# Mutating a nanobody against TusC

A tyrosine at the end of a helix stands out on this face of TusC, a sulfurtransferase complex subunit from Oceanospirillales. Around it lies a mostly hydrophobic helical surface, with charged residues along the rim. The binder is a 118-residue nanobody.

Target sequence: MMSEQRILIIVRHPPIGSSWVREALEAALVGAALGQSISLLFMGEGVLALLPDQQTGPLGQKGTGAMIDVLPLYDIEQIHVDQESLERLGLRQEQLNCETRLASPVNLITQHDLVLNF

Starting nanobody: QVQLVETGGGLVQPGGSLKLSCAASGSISNFDIVGWYRQAPGKQRELVATMYRDIGPISEDSVKGRFTISRDNAKNTVYLQMNSLKPEDTAVYYCNALRFGGDFEAYWGQGTQVTVSS

Nothing here is measured: every structure is predicted, and every effect is computed from the predicted interface. Residues are numbered sequentially along each chain, not by an antibody scheme.

That tyrosine, target Y74, initially meets binder Y37, N96 and L98, while F100 and F104 in the binder's CDR3 loop cover the neighbouring hydrophobic patch. Each round mutates the working design, meaning the best nanobody so far, and is compared with it.

## Round 1: Y52L

Binder Y52, in CDR2, rests against target V30 and L34. Is Y52L a predicted improvement or a regression in binding?

Neither; it performs on par and is not kept. The nanobody docks differently, with L52 against target L29, V30 and Y74 and a backbone hydrogen bond to Y74. With the pose changed, the tie says little about leucine in the original arrangement.

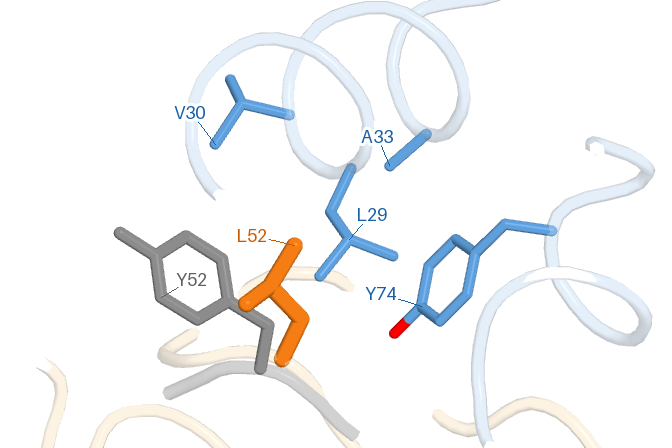
Y52L by target L29, V30, A33 and Y74, with the old binder laid onto the new pose, the old side chain gray, the new one orange and target residues blue. Each close-up shows one of several predicted models, with close polar atoms joined by dashes; the text follows the consensus of the predictions, so the two can differ.

## Round 2: L98Y

Binder L98, in CDR3, lies against target L29 and Y74. Does L98Y give the target a stronger predicted partner?

No, a weaker one, with no reliable placement on the target. Tyrosine may be too bulky for the space that leucine fills.

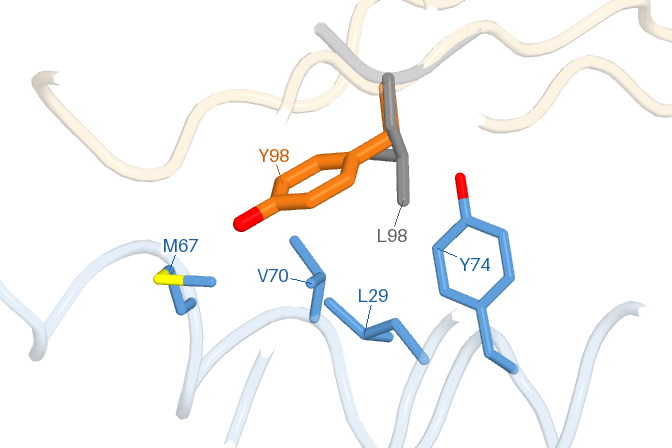
L98Y overlaid on the earlier pose, near target L29, M67, V70 and Y74.

## Round 3: T50R, F100Y and F104G

Binder T50, in CDR2, touches target A33 and hydrogen-bonds to its backbone. F100 covers target E26, L29, V30 and M67, and F104 covers L29, A66, M67 and V70. Are these mutations expected to increase affinity?

No; a decrease is expected, and the docking becomes uncertain. A long charged residue, an added hydroxyl and a deleted ring arrive together, so this round cannot apportion blame.

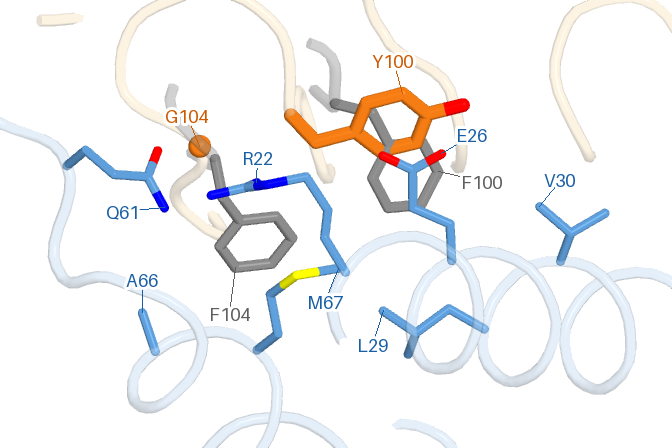
F100Y and F104G overlaid on the earlier pose, near target E26, L29, V30, A66 and M67.

## Round 4: F104E

The ring of binder F104 sits on target L29, A66, M67 and V70. Does F104E leave predicted affinity intact?

No, it drops, and no dependable pose emerges. Those nonpolar neighbours offer a carboxylate nothing to replace the water it would shed, which probably explains the loss.

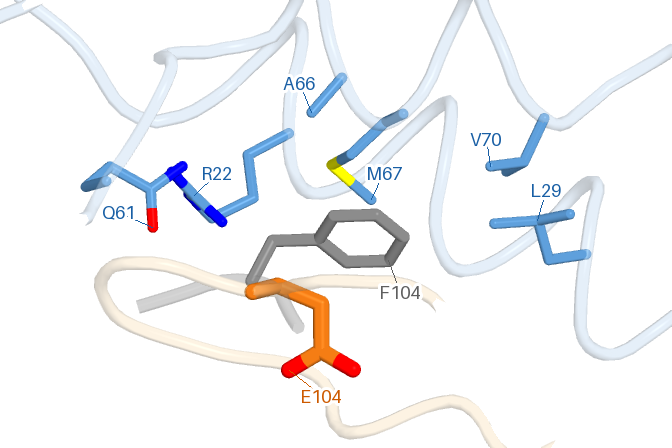
F104E overlaid on the earlier pose, near target L29, A66, M67 and V70.

## Round 5: F100Y

Binder F100 nestles among target E26, L29, V30 and M67. Is F100Y alone predicted to damage the interface?

Yes, binding likely suffers, and the complex is no longer modelled with confidence. Only a hydroxyl is added, which suggests that the ring's tip has no spare room or no hydrogen-bond partner.

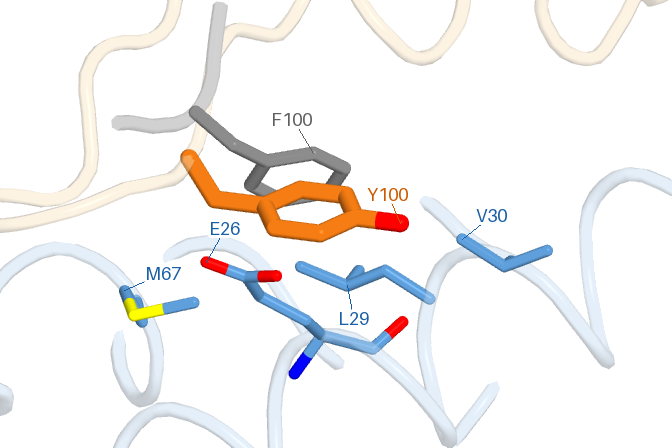
F100Y overlaid on the earlier pose, near target E26, L29, V30 and M67.

## Round 6: R53G

Binder R53, in CDR2, makes no lasting contact with the target. Is R53G a predicted improvement or a regression?

An improvement, and it enters the working design. G53 makes no steady contact either, and binder R45 loses its contact with target L73. The contacts do not explain the gain, though glycine may let the loop bend more comfortably.

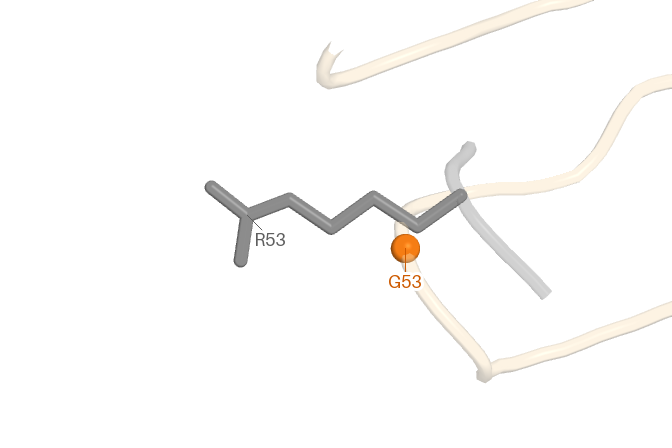
R53G, with no target residue close enough to draw.

## Round 7: G102D

Binder G102, in CDR3, hydrogen-bonds through its backbone to target R22. Does G102D make a stronger predicted partner?

No, an equivalent one, so glycine stays. D102 forms a salt bridge with target R22, but at an exposed rim, competition from water may leave such a pair worth little more than the bond it replaces.

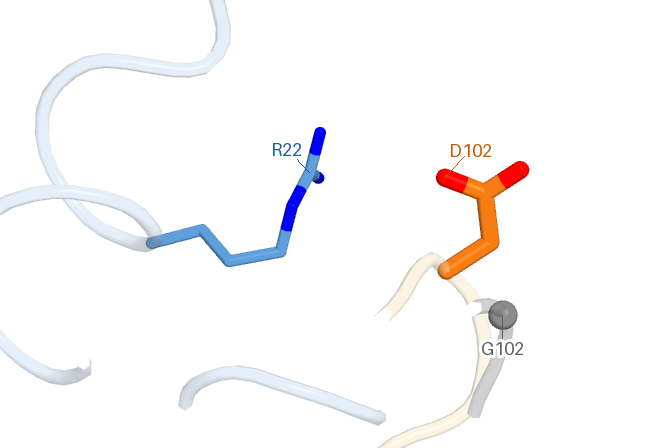
G102D beside target R22.

## Round 8: I33T

Binder I33, in CDR1, presses on target V30 and A33. Is I33T expected to increase affinity?

No; a large decrease is expected, and the pose becomes unreliable. Threonine keeps the branched shape but is shorter and polar, so it probably covers this hydrophobic spot poorly.

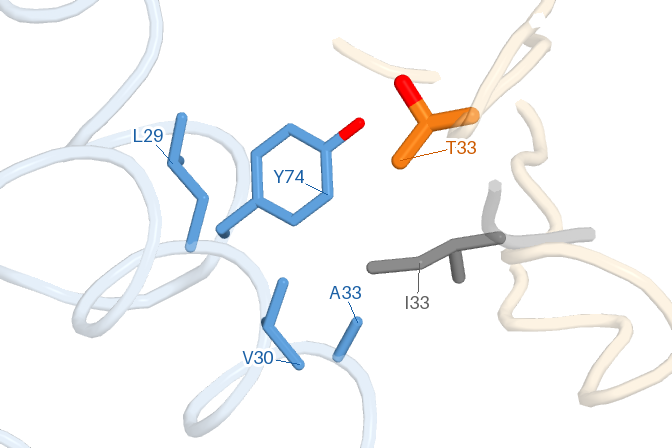
I33T near target L29, V30, A33 and Y74.

## Round 9: T50W, Y52I and F104E

Binder T50 hydrogen-bonds to the backbone of target A33, Y52 touches target V30, and F104 covers target L29, A66, M67 and V70. Do these mutations leave predicted affinity intact?

No, it drops sharply, with no trustworthy docking. F104E is already unfavourable alone and is a likely contributor, but the effects of the two CDR2 mutations cannot be separated out.

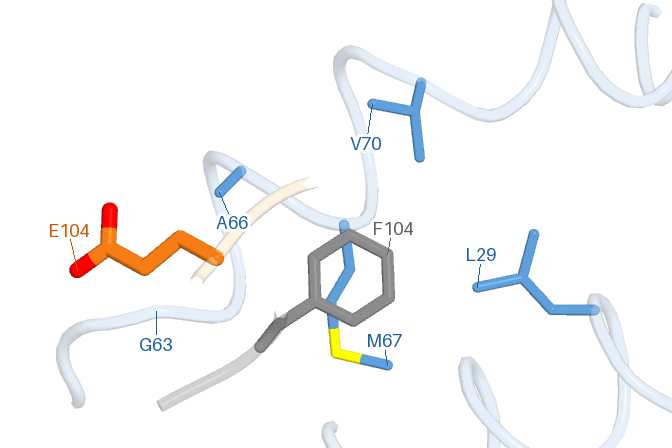
F104E overlaid on the earlier pose, near target L29, A66, M67 and V70.

## Round 10: A106I

Binder A106, in CDR3, just grazes target Y74. Is A106I predicted to damage the interface?

No, it likely benefits binding, and it joins the working design. I106 only brushes target V70 and L73, but other contacts shift. Binder Y37 leaves target Y74 to rest on L73 and hydrogen-bond to its backbone, binder I33 trades target V30 for L29, and binder L47 leaves target A33. The gain may come from this reseating more than from isoleucine's own contacts.

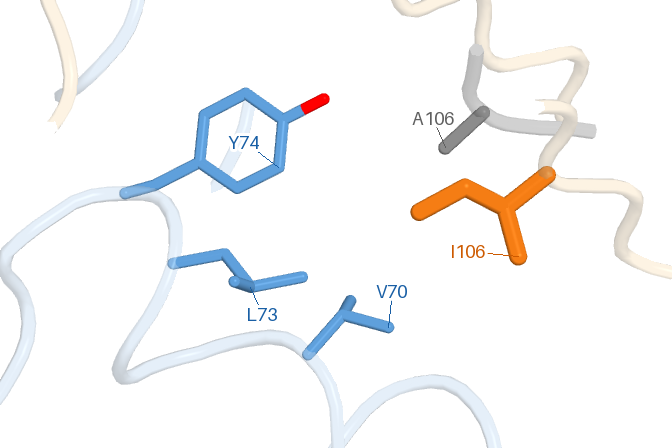
A106I near target V70, L73 and Y74.

## Round 11: I106E

Binder I106 lightly touches target V70 and L73. Is I106E a predicted improvement or a regression?

A large regression. E106 skims the same residues, so the likely cause is chemical: even at the edge of this nonpolar patch, a negative charge seems costly.

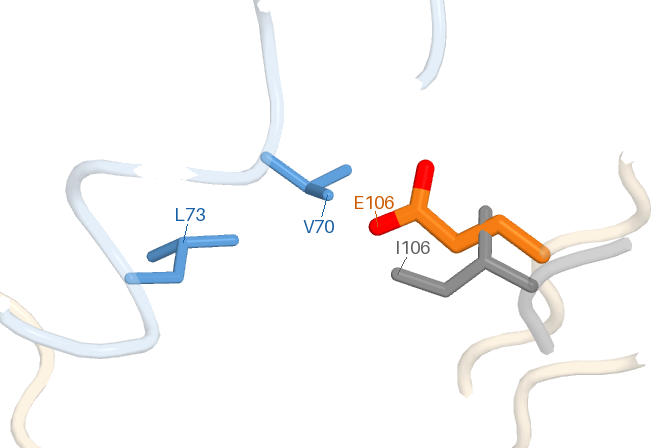
I106E near target V70 and L73.

## Round 12: D32N, G102D and I106A

Binder D32, in CDR1, has no steady target contact. G102 hydrogen-bonds through its backbone to target R22, and I106 brushes target V70 and L73. Do these mutations make a stronger predicted partner?

No, a far weaker one. Neither N32 nor D102 holds a contact, A106 grazes only target V70, and binder Y37 loses its hydrogen bond to target L73. Undoing A106I is a plausible cause, though it is not isolated here.

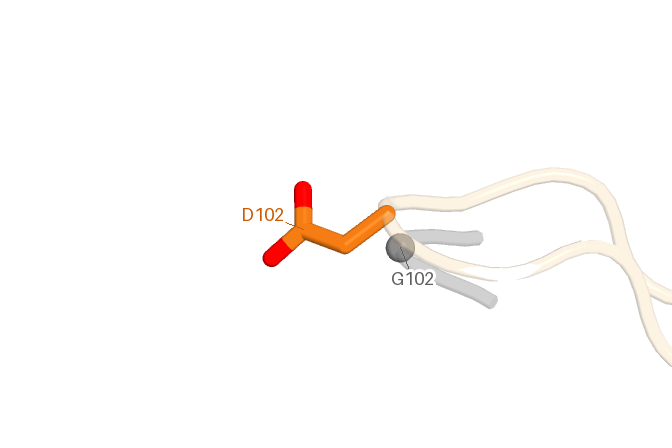
G102D, with no target residue near enough to draw.

## Round 13: Y52R, L98V and F104T

Binder Y52 lies on target V30 and L34, L98 on target Y74, and F104 on target A66, M67 and V70. Are these mutations expected to increase affinity?

No; a steep decrease is expected, and the nanobody finds no convincing position. One hydrophobic contact residue gains a charge and two shrink, so any or all could be responsible.

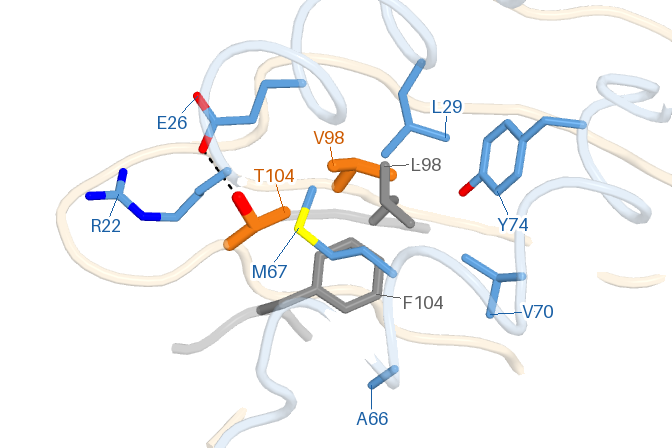
F104T and L98V near target L29, A66, M67, V70 and Y74.

## Round 14: I58Q

Binder I58, in CDR2, leans on target L34. Does I58Q leave predicted affinity intact?

Yes, it is about unchanged, and the mutation is not kept. Q58 touches target L34 and G35, and binder T50 picks up target Y74. This peripheral position probably leaves the amide exposed to water.

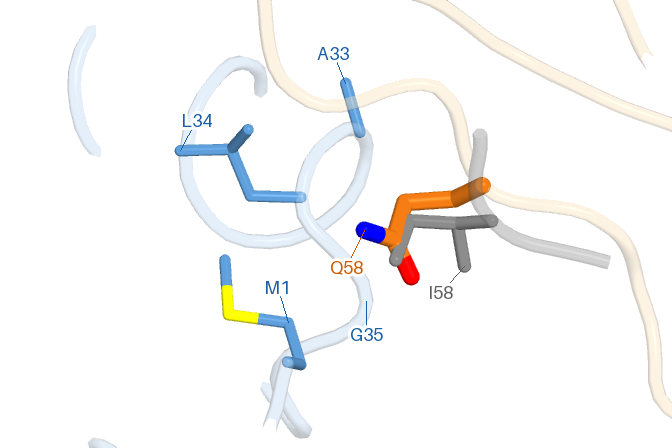
I58Q near target A33, L34 and G35.

## Round 15: F100Y

Binder F100 still contacts target E26, L29, V30 and M67, and its backbone now hydrogen-bonds to target R22. Is F100Y predicted to damage this version of the interface?

Yes, binding likely suffers badly, and the pose is again uncertain. The same direction in two backgrounds strengthens the inference that this pocket cannot accommodate the hydroxyl.

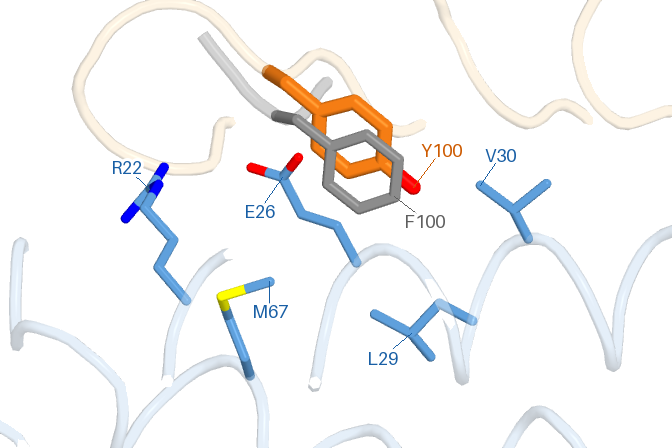
F100Y overlaid on the earlier pose, near target R22, E26, L29, V30 and M67.

## Round 16: I28L

Binder I28, in CDR1, has no consistent target contact. Is I28L a predicted improvement or a regression?

Neither, so isoleucine stays. L28 also makes no steady contact, and exchanging similar side chains away from the interface presumably changes little.

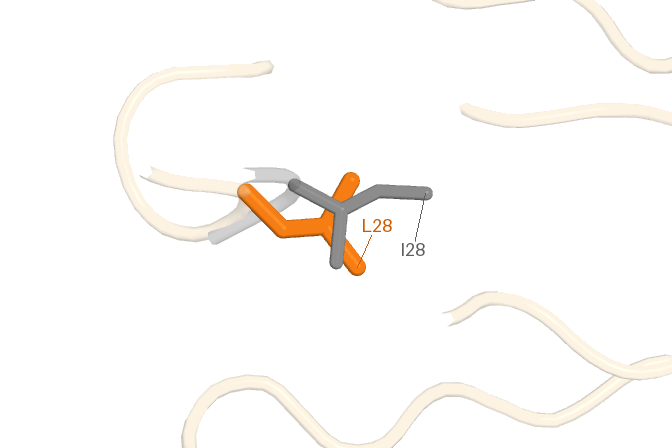
I28L, with no target residue within drawing range.

## Round 17: P57N

Binder P57, in CDR2, makes no steady contact with the target. Does P57N give a stronger predicted partner?

Yes, and it is carried forward. N57 takes over target L34 from binder I58, and binder L47 and T50 both reach target Y74. Binder N96 loses its hydrogen bond to Y74, while binder E60 no longer sits close to the like-charged target D75. Removing proline's constraint may let CDR2 settle better and ease that repulsion.

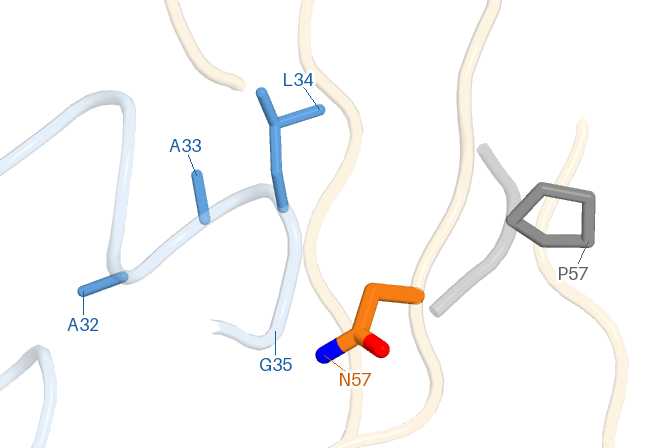
P57N near target A32, A33, L34 and G35.

## Round 18: V34L, G102D and F104M

Binder V34, in CDR1, has no lasting target contact. G102 hydrogen-bonds through its backbone to target R22, and F104 covers target G63, A66, M67 and V70. Are these mutations expected to increase affinity?

Yes, an increase is expected, and all three enter the working design. Binder L34 makes no steady contact, D102 grazes target K62, and M104 retains target A66, M67 and V70. Flexible, nonpolar methionine plausibly suits that patch, but no single mutation can take the credit.

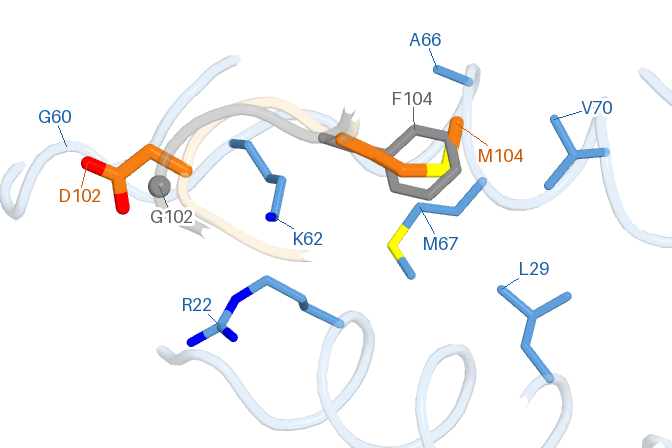
F104M and G102D near target R22, K62, A66, M67 and V70.

## Round 19: N96R

Binder N96, at the base of CDR3, now only brushes target Y74. Does N96R leave predicted affinity intact?

No, it drops sharply. R96 lies against target L73, and binder W108 loses its contact there. The long, charged side chain probably crowds out a better hydrophobic partner.

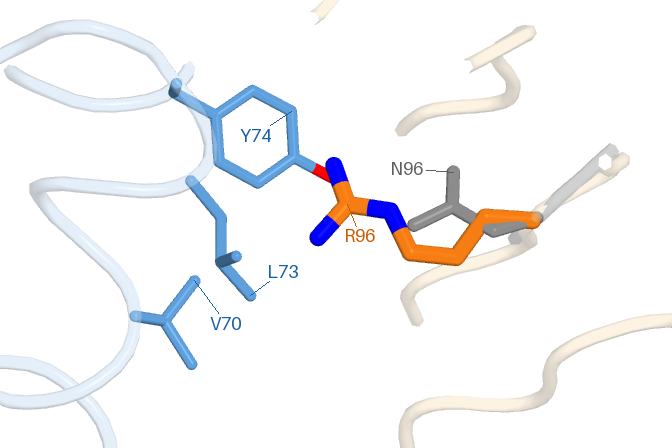
N96R near target V70, L73 and Y74.

## The final design

The best design comes from round 18 and carries V34L, R53G, P57N, G102D, F104M and A106I. It is predicted to bind far better than the starting nanobody, with a confidently modelled interface.

Final nanobody: QVQLVETGGGLVQPGGSLKLSCAASGSISNFDILGWYRQAPGKQRELVATMYGDIGNISEDSVKGRFTISRDNAKNTVYLQMNSLKPEDTAVYYCNALRFGDDMEIYWGQGTQVTVSS

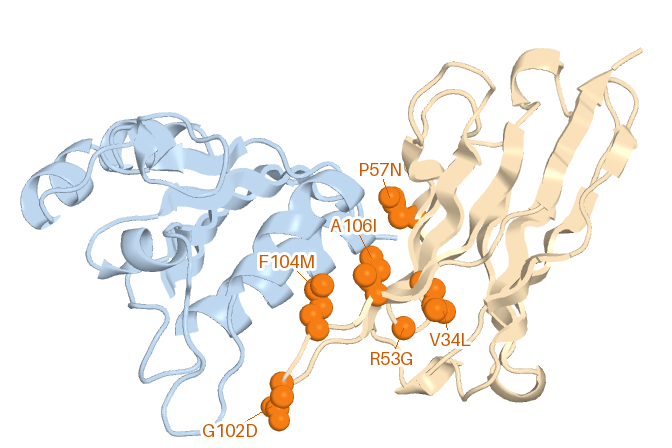
The final complex, with the target pale blue, the binder pale orange and side chains that differ from the start as orange spheres.

## What TusC wants from a binder

The predictions favor nonpolar cover for the target's helices. That means isoleucine at binder position 33 against target L29, A33 and Y74, leucine at 98 against Y74, and phenylalanine at 100 against E26, L29, V30 and M67. Phenylalanine or methionine at 104 covers target A66, M67 and V70, and isoleucine is preferred at 106.

Around this core, the final model has binder Y37 and T50 hydrogen-bonding to the backbone of target L73 and A33 respectively. Binder L47 meets target Y74, W108 meets L73, and Y52, I55 and N57 gather around L34. In CDR2, the predictions favor glycine at 53 and asparagine at 57, perhaps for the loop shape they allow.

They disfavor glutamate at 104 or 106, arginine at 96, threonine at 33, and tyrosine at 98 or 100. A salt bridge to target R22 brings no predicted gain by itself, so charge is best kept at the rim, with close hydrophobic fit in the centre.